# Editing a minibinder against an SRPBCC family protein

The target, an SRPBCC family protein: MVEARSDVILPVSPEAAFAAVSDLDHADWLPAVRGVRHIGGPSGGVGARYEVEAGFVGRHLRGVLVCRELSPPRRLVMVLEEGLDLTITVDVAAAGGGCSVEIAARYSVGSGPLAGAVERASQGAARRETARACEQLAGRFGRKVNQQRPA

The starting binder: SFEDEKKQLEEYKKKLKSIKSKEAKFYFQFMLFTMADVLEEREEVEDEEEEEELAEDYEEFSEVVELILANA

Co-folded model of the target and the binder:
Amino acid sequence: MVEARSDVILPVSPEAAFAAVSDLDHADWLPAVRGVRHIGGPSGGVGARYEVEAGFVGRHLRGVLVCRELSPPRRLVMVLEEGLDLTITVDVAAAGGGCSVEIAARYSVGSGPLAGAVERASQGAARRETARACEQLAGRFGRKVNQQRPA
Amino acid sequence: SFEDEKKQLEEYKKKLKSIKSKEAKFYFQFMLFTMADVLEEREEVEDEEEEEELAEDYEEFSEVVELILANA
């Protein structure tokens, strides 16, 4: 099992930050995601289904993320419909005059030594992708972030 | 070398279609994603120690890819 998380402080209210993260039709900030398209279920609600593309050179992996929880302004949970056991969690809380946003990814690719080797090797990439997601969110609000790459 | 690793990644991508197991194909694609991510980061990093760590990560990833290919 792999767990990765990053956080960022934003100079906006929890409500404004959550509105941005929950607008999944424009969610190029999602960890490892290059494209998102709503394909079914109630738009902006629990059960909404989004086709996502994770891309590297010339070929994109496609999957479907399903909104499992939507609790404004506090929490969004997305799960991958099939394939690996993946959960993406976004938590927003008030912090000083703005908010903190934590993006977490948790996944398992299977059992056995090969799955274990894949998971161990991917730990660094998972941390980098959650950090990159926080950076992209911060870029939307034009502010320097306190995030460092997890080492 | 960095250039050799870029070439290796391109060669791995060509092998995707030859993998018949859905499970192995998934692991293969997942590892290629992580390798590409490391190579992109290495182009941007200026710190020699950090670059060396990323190069070691790439080597570990390529070993896992070879295991997948051997068992596919």

All structures and binding effects here are computed predictions, not experimental measurements.

## Y27W and E50L

The binder's Y27, on helix 2, hydrogen-bonded to the target's V109 backbone and lay against V109, L114, A115 and V118. E50, on binder helix 3, had no steady partner. With both edits present, the predicted hold tightened, and this became the working design.

W27 kept the same contacts, L50 grazed the target's R128, and binder E53 gained a salt bridge to that arginine. The larger ring may cover the hydrophobic patch better, though either edit could be responsible.

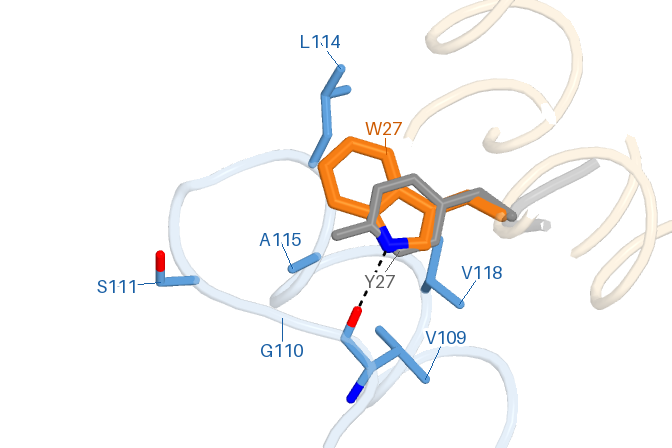
Y27W, old side chain gray and new orange, with target residues including V109, L114 and V118 in blue. In every panel, a dashed line is a polar contact in that particular model; the text follows the consensus of the predictions, so the two can differ.

## L9I and A36S

The binder's L9, on helix 1, made no lasting contact, while A36, on helix 2, brushed the target's F56 and V57. I read the prediction as a loss for binding.

Neither new residue engaged the target, the binder shifted, and its W27 lost the backbone hydrogen bond. Polar serine may suit that greasy spot poorly.

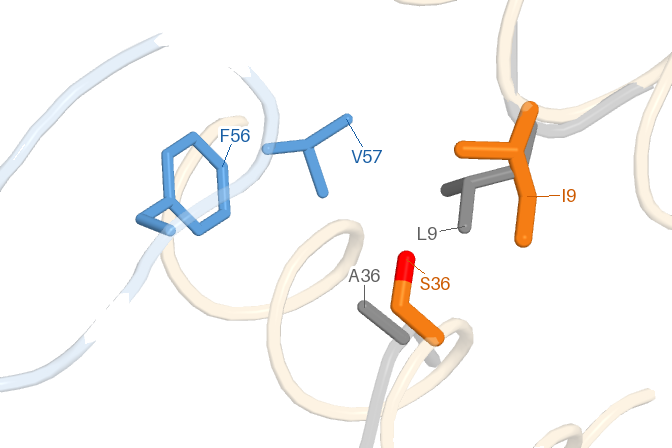
A36S and L9I, with target F56 and V57.

## E40D and V64F

The binder's E40 formed a salt bridge with target R34, and V64, on helix 3, rested against target A117 and V118. These edits were expected to lower affinity sharply.

No reliable bound arrangement emerged. Phenylalanine may be too bulky for valine's place, and the shorter aspartate may not reach the arginine.

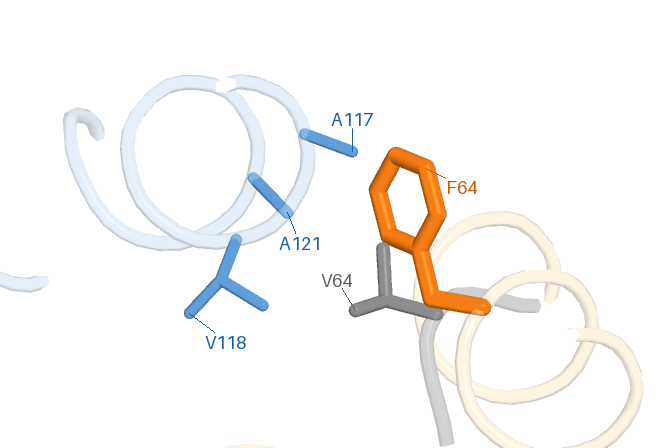
V64F, with target A117, V118 and A121.

## E40K and N71D

The binder's E40 paired with target R34, while its N71 skimmed target L114. If these edits were made, binding would be badly compromised, according to the model.

Both contacts vanished and the binder moved, breaking its W27 hydrogen bond. Reversing a charge opposite arginine is a plausible cause, as is adding one beside leucine.

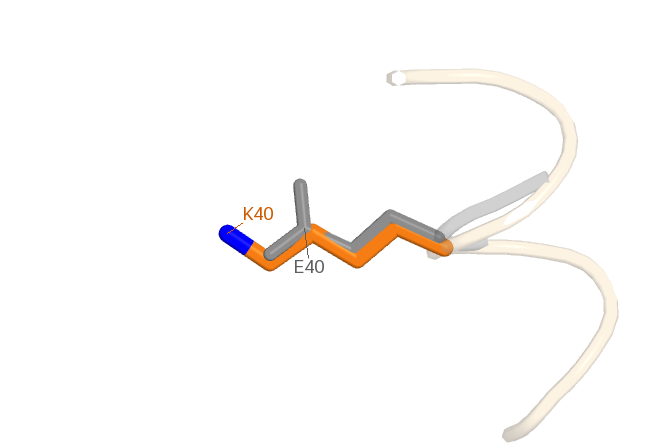
E40K, with the old binder laid onto the new pose and no target residue close enough to draw.

## L32E and N71V

The binder's L32 had no steady partner, and its N71 only brushed target L114. With these edits present, the predicted hold loosened greatly.

The binder could not be placed with confidence. The sparse earlier contacts do not explain why.

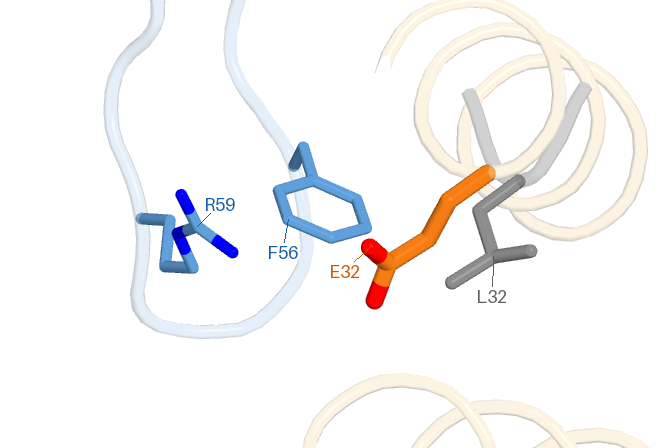
L32E, with target F56 and R59.

## T34L

T34 sat on binder helix 2 without engaging the target. The way I see it, the prediction made T34L a gain for binding, and it joined the working design.

Leucine reached the target's S122, although binder F26 let go of target V109. The longer, nonpolar side chain probably filled space that threonine left empty.

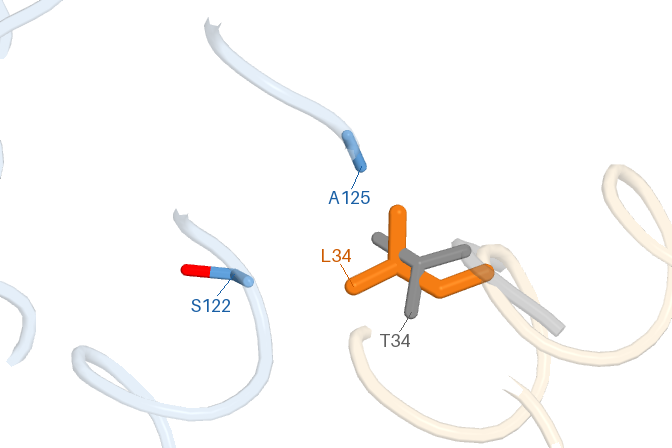
T34L, with target S122 and A125.

## E5K and V38N

The binder's E5 had no regular contact, and its V38 grazed target R128. The pair was expected to leave affinity about the same and was not kept.

Neither replacement held a contact, suggesting that both positions were peripheral.

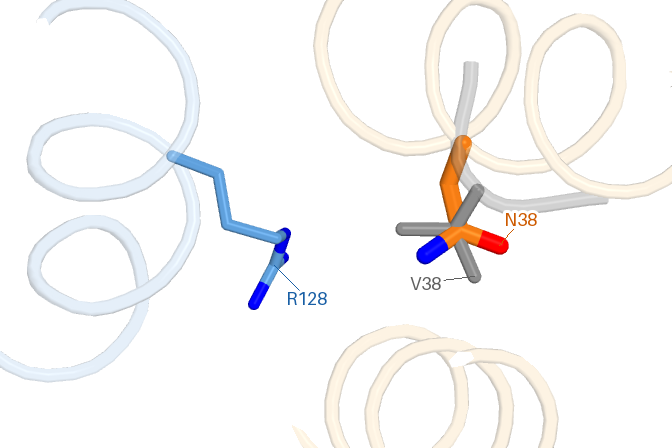
V38N, with target R128.

## V64I and I68V

On binder helix 3, V64 sat against target A117 and V118, while I68 lightly touched target L114 and V118. If both were changed, modelled binding would suffer severely.

I64 lost A117, V68 settled against L114, and the binder's W27 hydrogen bond disappeared. Even these conservative swaps may have disturbed how the helices fit together.

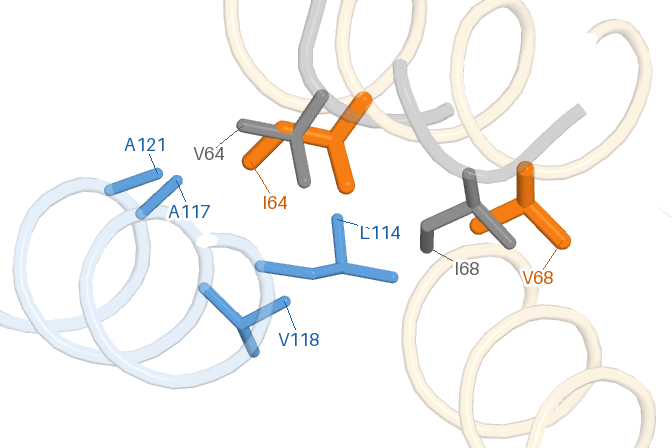
V64I and I68V, with target L114, A117, V118 and A121.

## F26V and L50W

The binder's F26 leaned on target G83 and L84, and its L50 grazed target R128. With both edits in place, the predicted grip loosened.

V26 kept the same partners. W50 pressed against R128, which lost its salt bridge to binder E53 and its contact with binder L54. The bulky ring may have displaced more useful interactions.

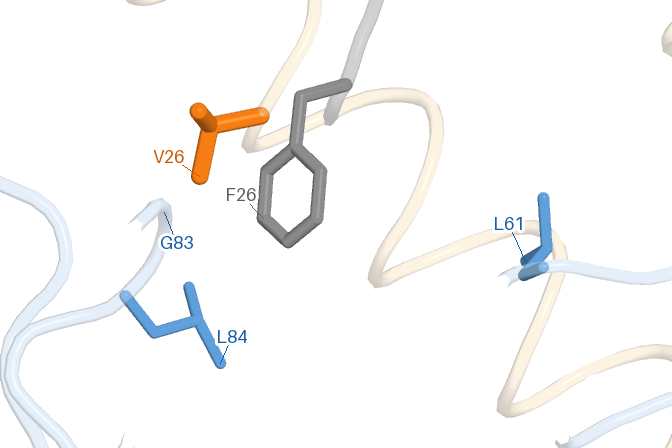
F26V, with target L61, G83 and L84.

## V64G

This variant changed only the binder's V64, which nestled against target A117 and V118. As I read the prediction, it was a large loss for binding.

No dependable pose was found. Glycine removes the side chain and tends to destabilize helices, and either effect could account for the result.

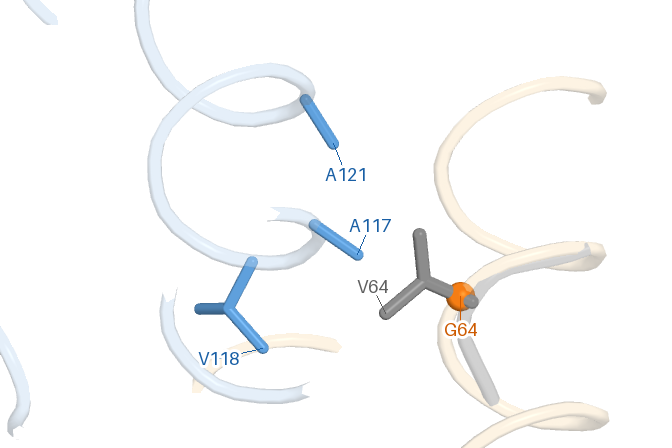
V64G laid onto the earlier design's pose, with target A117, V118 and A121.

## V38N

The binder's V38, in faint contact with target R128, was now edited alone. V38N was expected to leave affinity essentially intact, and valine stayed.

Asparagine made no steady contact, so that light touch probably contributed little.

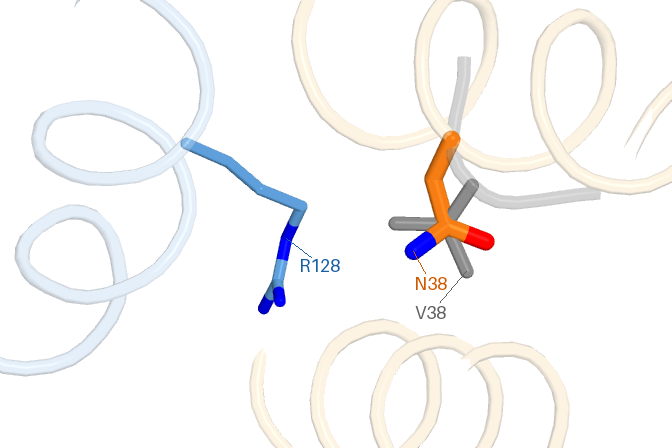
V38N alone, with target R128.

## A24L and F61Q

The binder's A24 had no steady partner, while F61, on helix 3, covered target A121. If these edits were made, the model suggested, binding would improve. Both entered the working design.

Q61 stayed against A121 and added a hydrogen bond to its backbone. Binder L24 grazed target L114, which binder L67 now also contacted. Glutamine's amide offers a bond that phenylalanine cannot, an appealing explanation, though the edits were not separated.

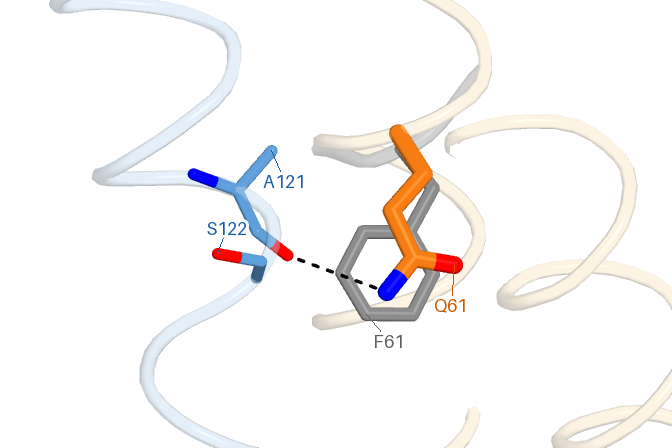
F61Q, with target A121 and S122.

## K22P

K22, early in binder helix 2, made no lasting target contact. With proline there, the predicted grip held, and the edit was not adopted.

P22 also lacked a partner. Helices often tolerate proline near their start, which may apply here.

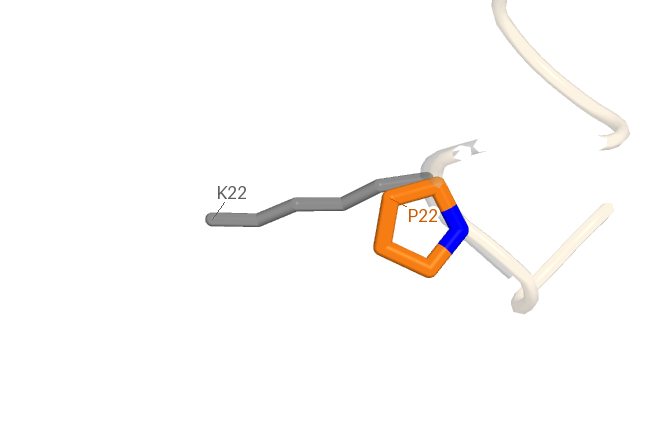
K22P, with no target residue close enough to draw.

## W27Y and Q29L

The binder's W27 bonded to the target's V109 backbone and covered the patch around L114 and V118; binder Q29 had no steady contact. To my eye, the computed result was a heavy loss for binding.

No convincing pose remained. Tyrosine had made the same contacts in the starting binder, so contacts alone do not explain this, and Q29L may share the blame.

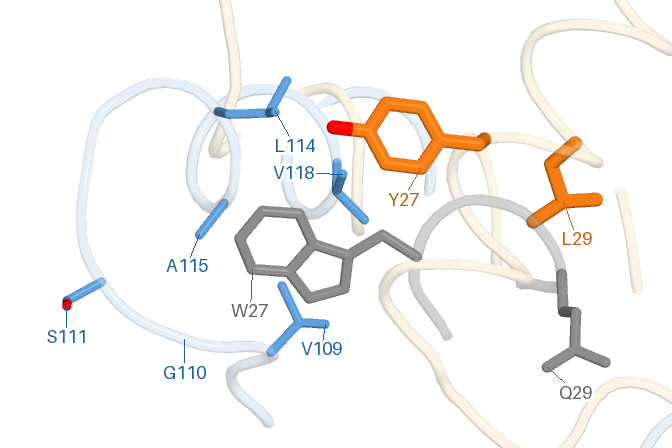
W27Y and Q29L laid onto the earlier design's pose, with target residues including V109, L114 and V118.

## E44Q

E44, on binder helix 2, had no steady target partner. E44Q was expected to leave affinity much as it was, and was set aside.

Glutamine found no partner either, so this charge probably mattered little.

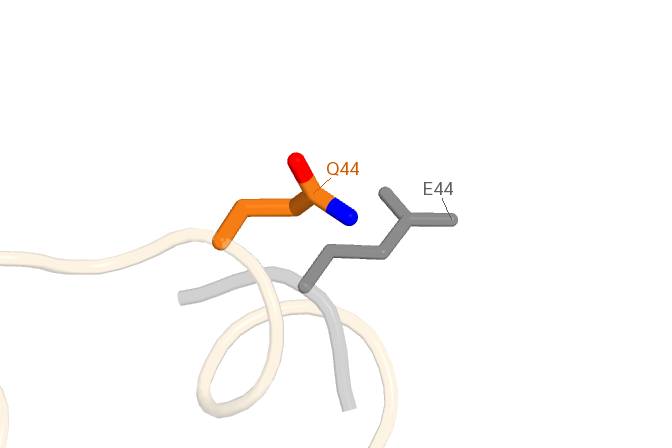
E44Q, with no target residue near enough to show.

## F26Y and E41S

The binder's F26 rested on target G83 and L84, and its E41 formed a salt bridge with target R132. If these edits were made, predicted binding would be largely untouched. Neither was kept.

Y26 added target L61, while S41 hydrogen-bonded to R132. Retaining an aromatic ring and a polar link may have made this an even trade.

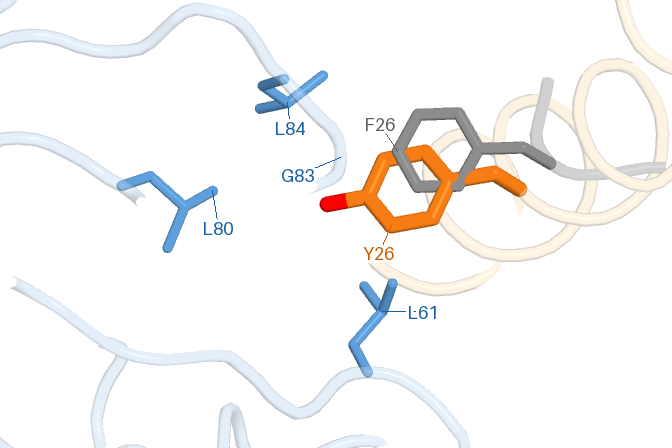
F26Y, with target L61, L80, G83 and L84.

## F30M and F33S

The binder's F30 touched target L84, Y107, V109, V118 and S122, and its F33 touched target A54, G55 and L61. With both edits present, the predicted hold tightened, and the working design took them on.

M30 kept V109 and V118 and reached target V57 and R59, while S33 hydrogen-bonded to the target's G58 backbone. Binder F26 and L34 also engaged this stretch, and binder D37 no longer sat near the like charge of target E129. Removing two rigid rings may have let the target's loop settle against helix 2.

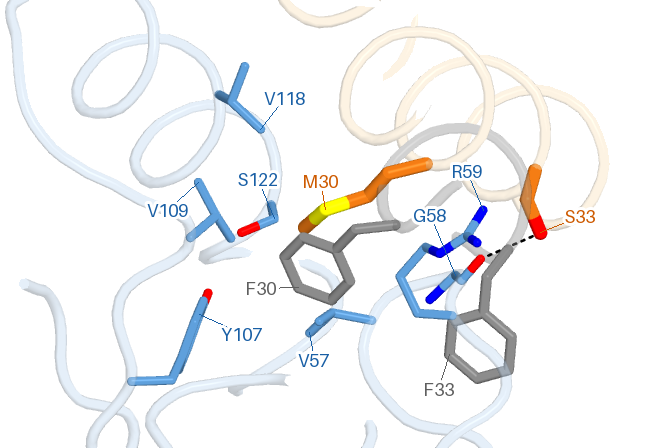
F30M and F33S, with target residues including V57, G58, R59, V109 and V118.

## L34D and V64L

The binder's L34 lay against target V57, G58 and S122, and its V64 against target A117 and V118. I took the prediction as a major loss for binding.

D34 formed a salt bridge with target R128 and L64 added target A121, but the binder shifted, and its W27 lost both the hydrogen bond and target L114. The new contacts apparently could not repay the disrupted packing.

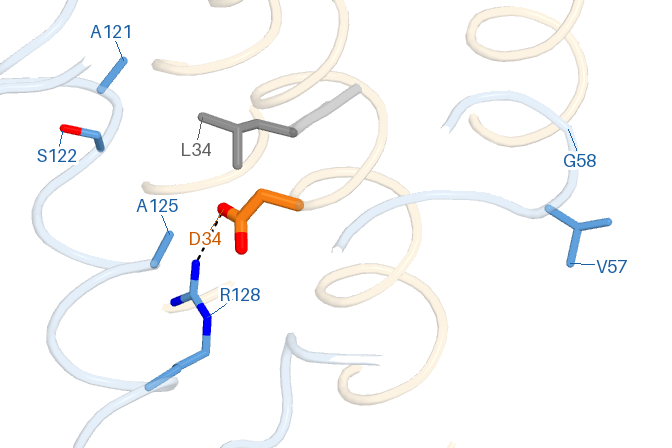
L34D, with target residues including V57, G58, S122 and R128.

## The design with A24L, Y27W, F30M, F33S, T34L, E50L and F61Q

The best design, predicted to bind far better than the start: SFEDEKKQLEEYKKKLKSIKSKELKFWFQMMLSLMADVLEEREEVEDEELEEELAEDYEEQSEVVELILANA

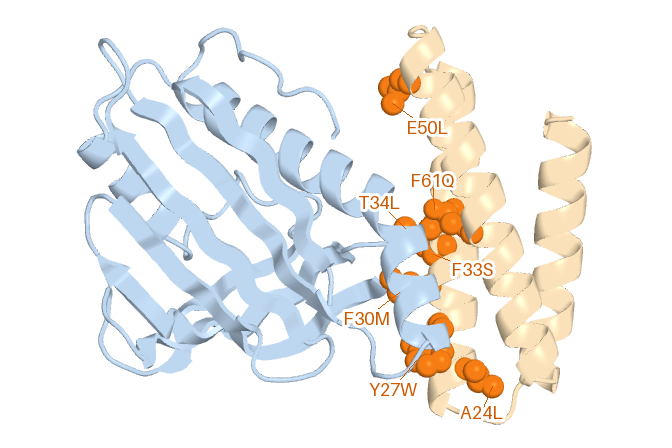
The final complex, target pale blue and binder pale orange, with side chains that differ from the start as orange spheres.

## What this target wants

The predictions favored hydrophobic cover over the target's V109, L114, A117 and V118. The binder supplied it with a large aromatic, W27, which also bonded to the backbone, supported by M30, M31, V64 and I68. Valine looked best at position 64: every variant replacing it fared far worse, although only glycine was tested alone.

Around that core, they favored leucine at binder position 34, flexible methionine at 30 paired with small serine at 33, and glutamine at 61. The serine and glutamine bonded to the target's backbone at G58 and A121. The binder's acidic E53 and D57 complemented target R128.

The variants to avoid were those that reshaped binder position 64 or broke the W27 hydrogen bond. Paired edits also cautioned against a charge at 34, lysine at 40 and a bulky ring at 50. Extra contacts were no guarantee of better predicted binding when the core lost its fit.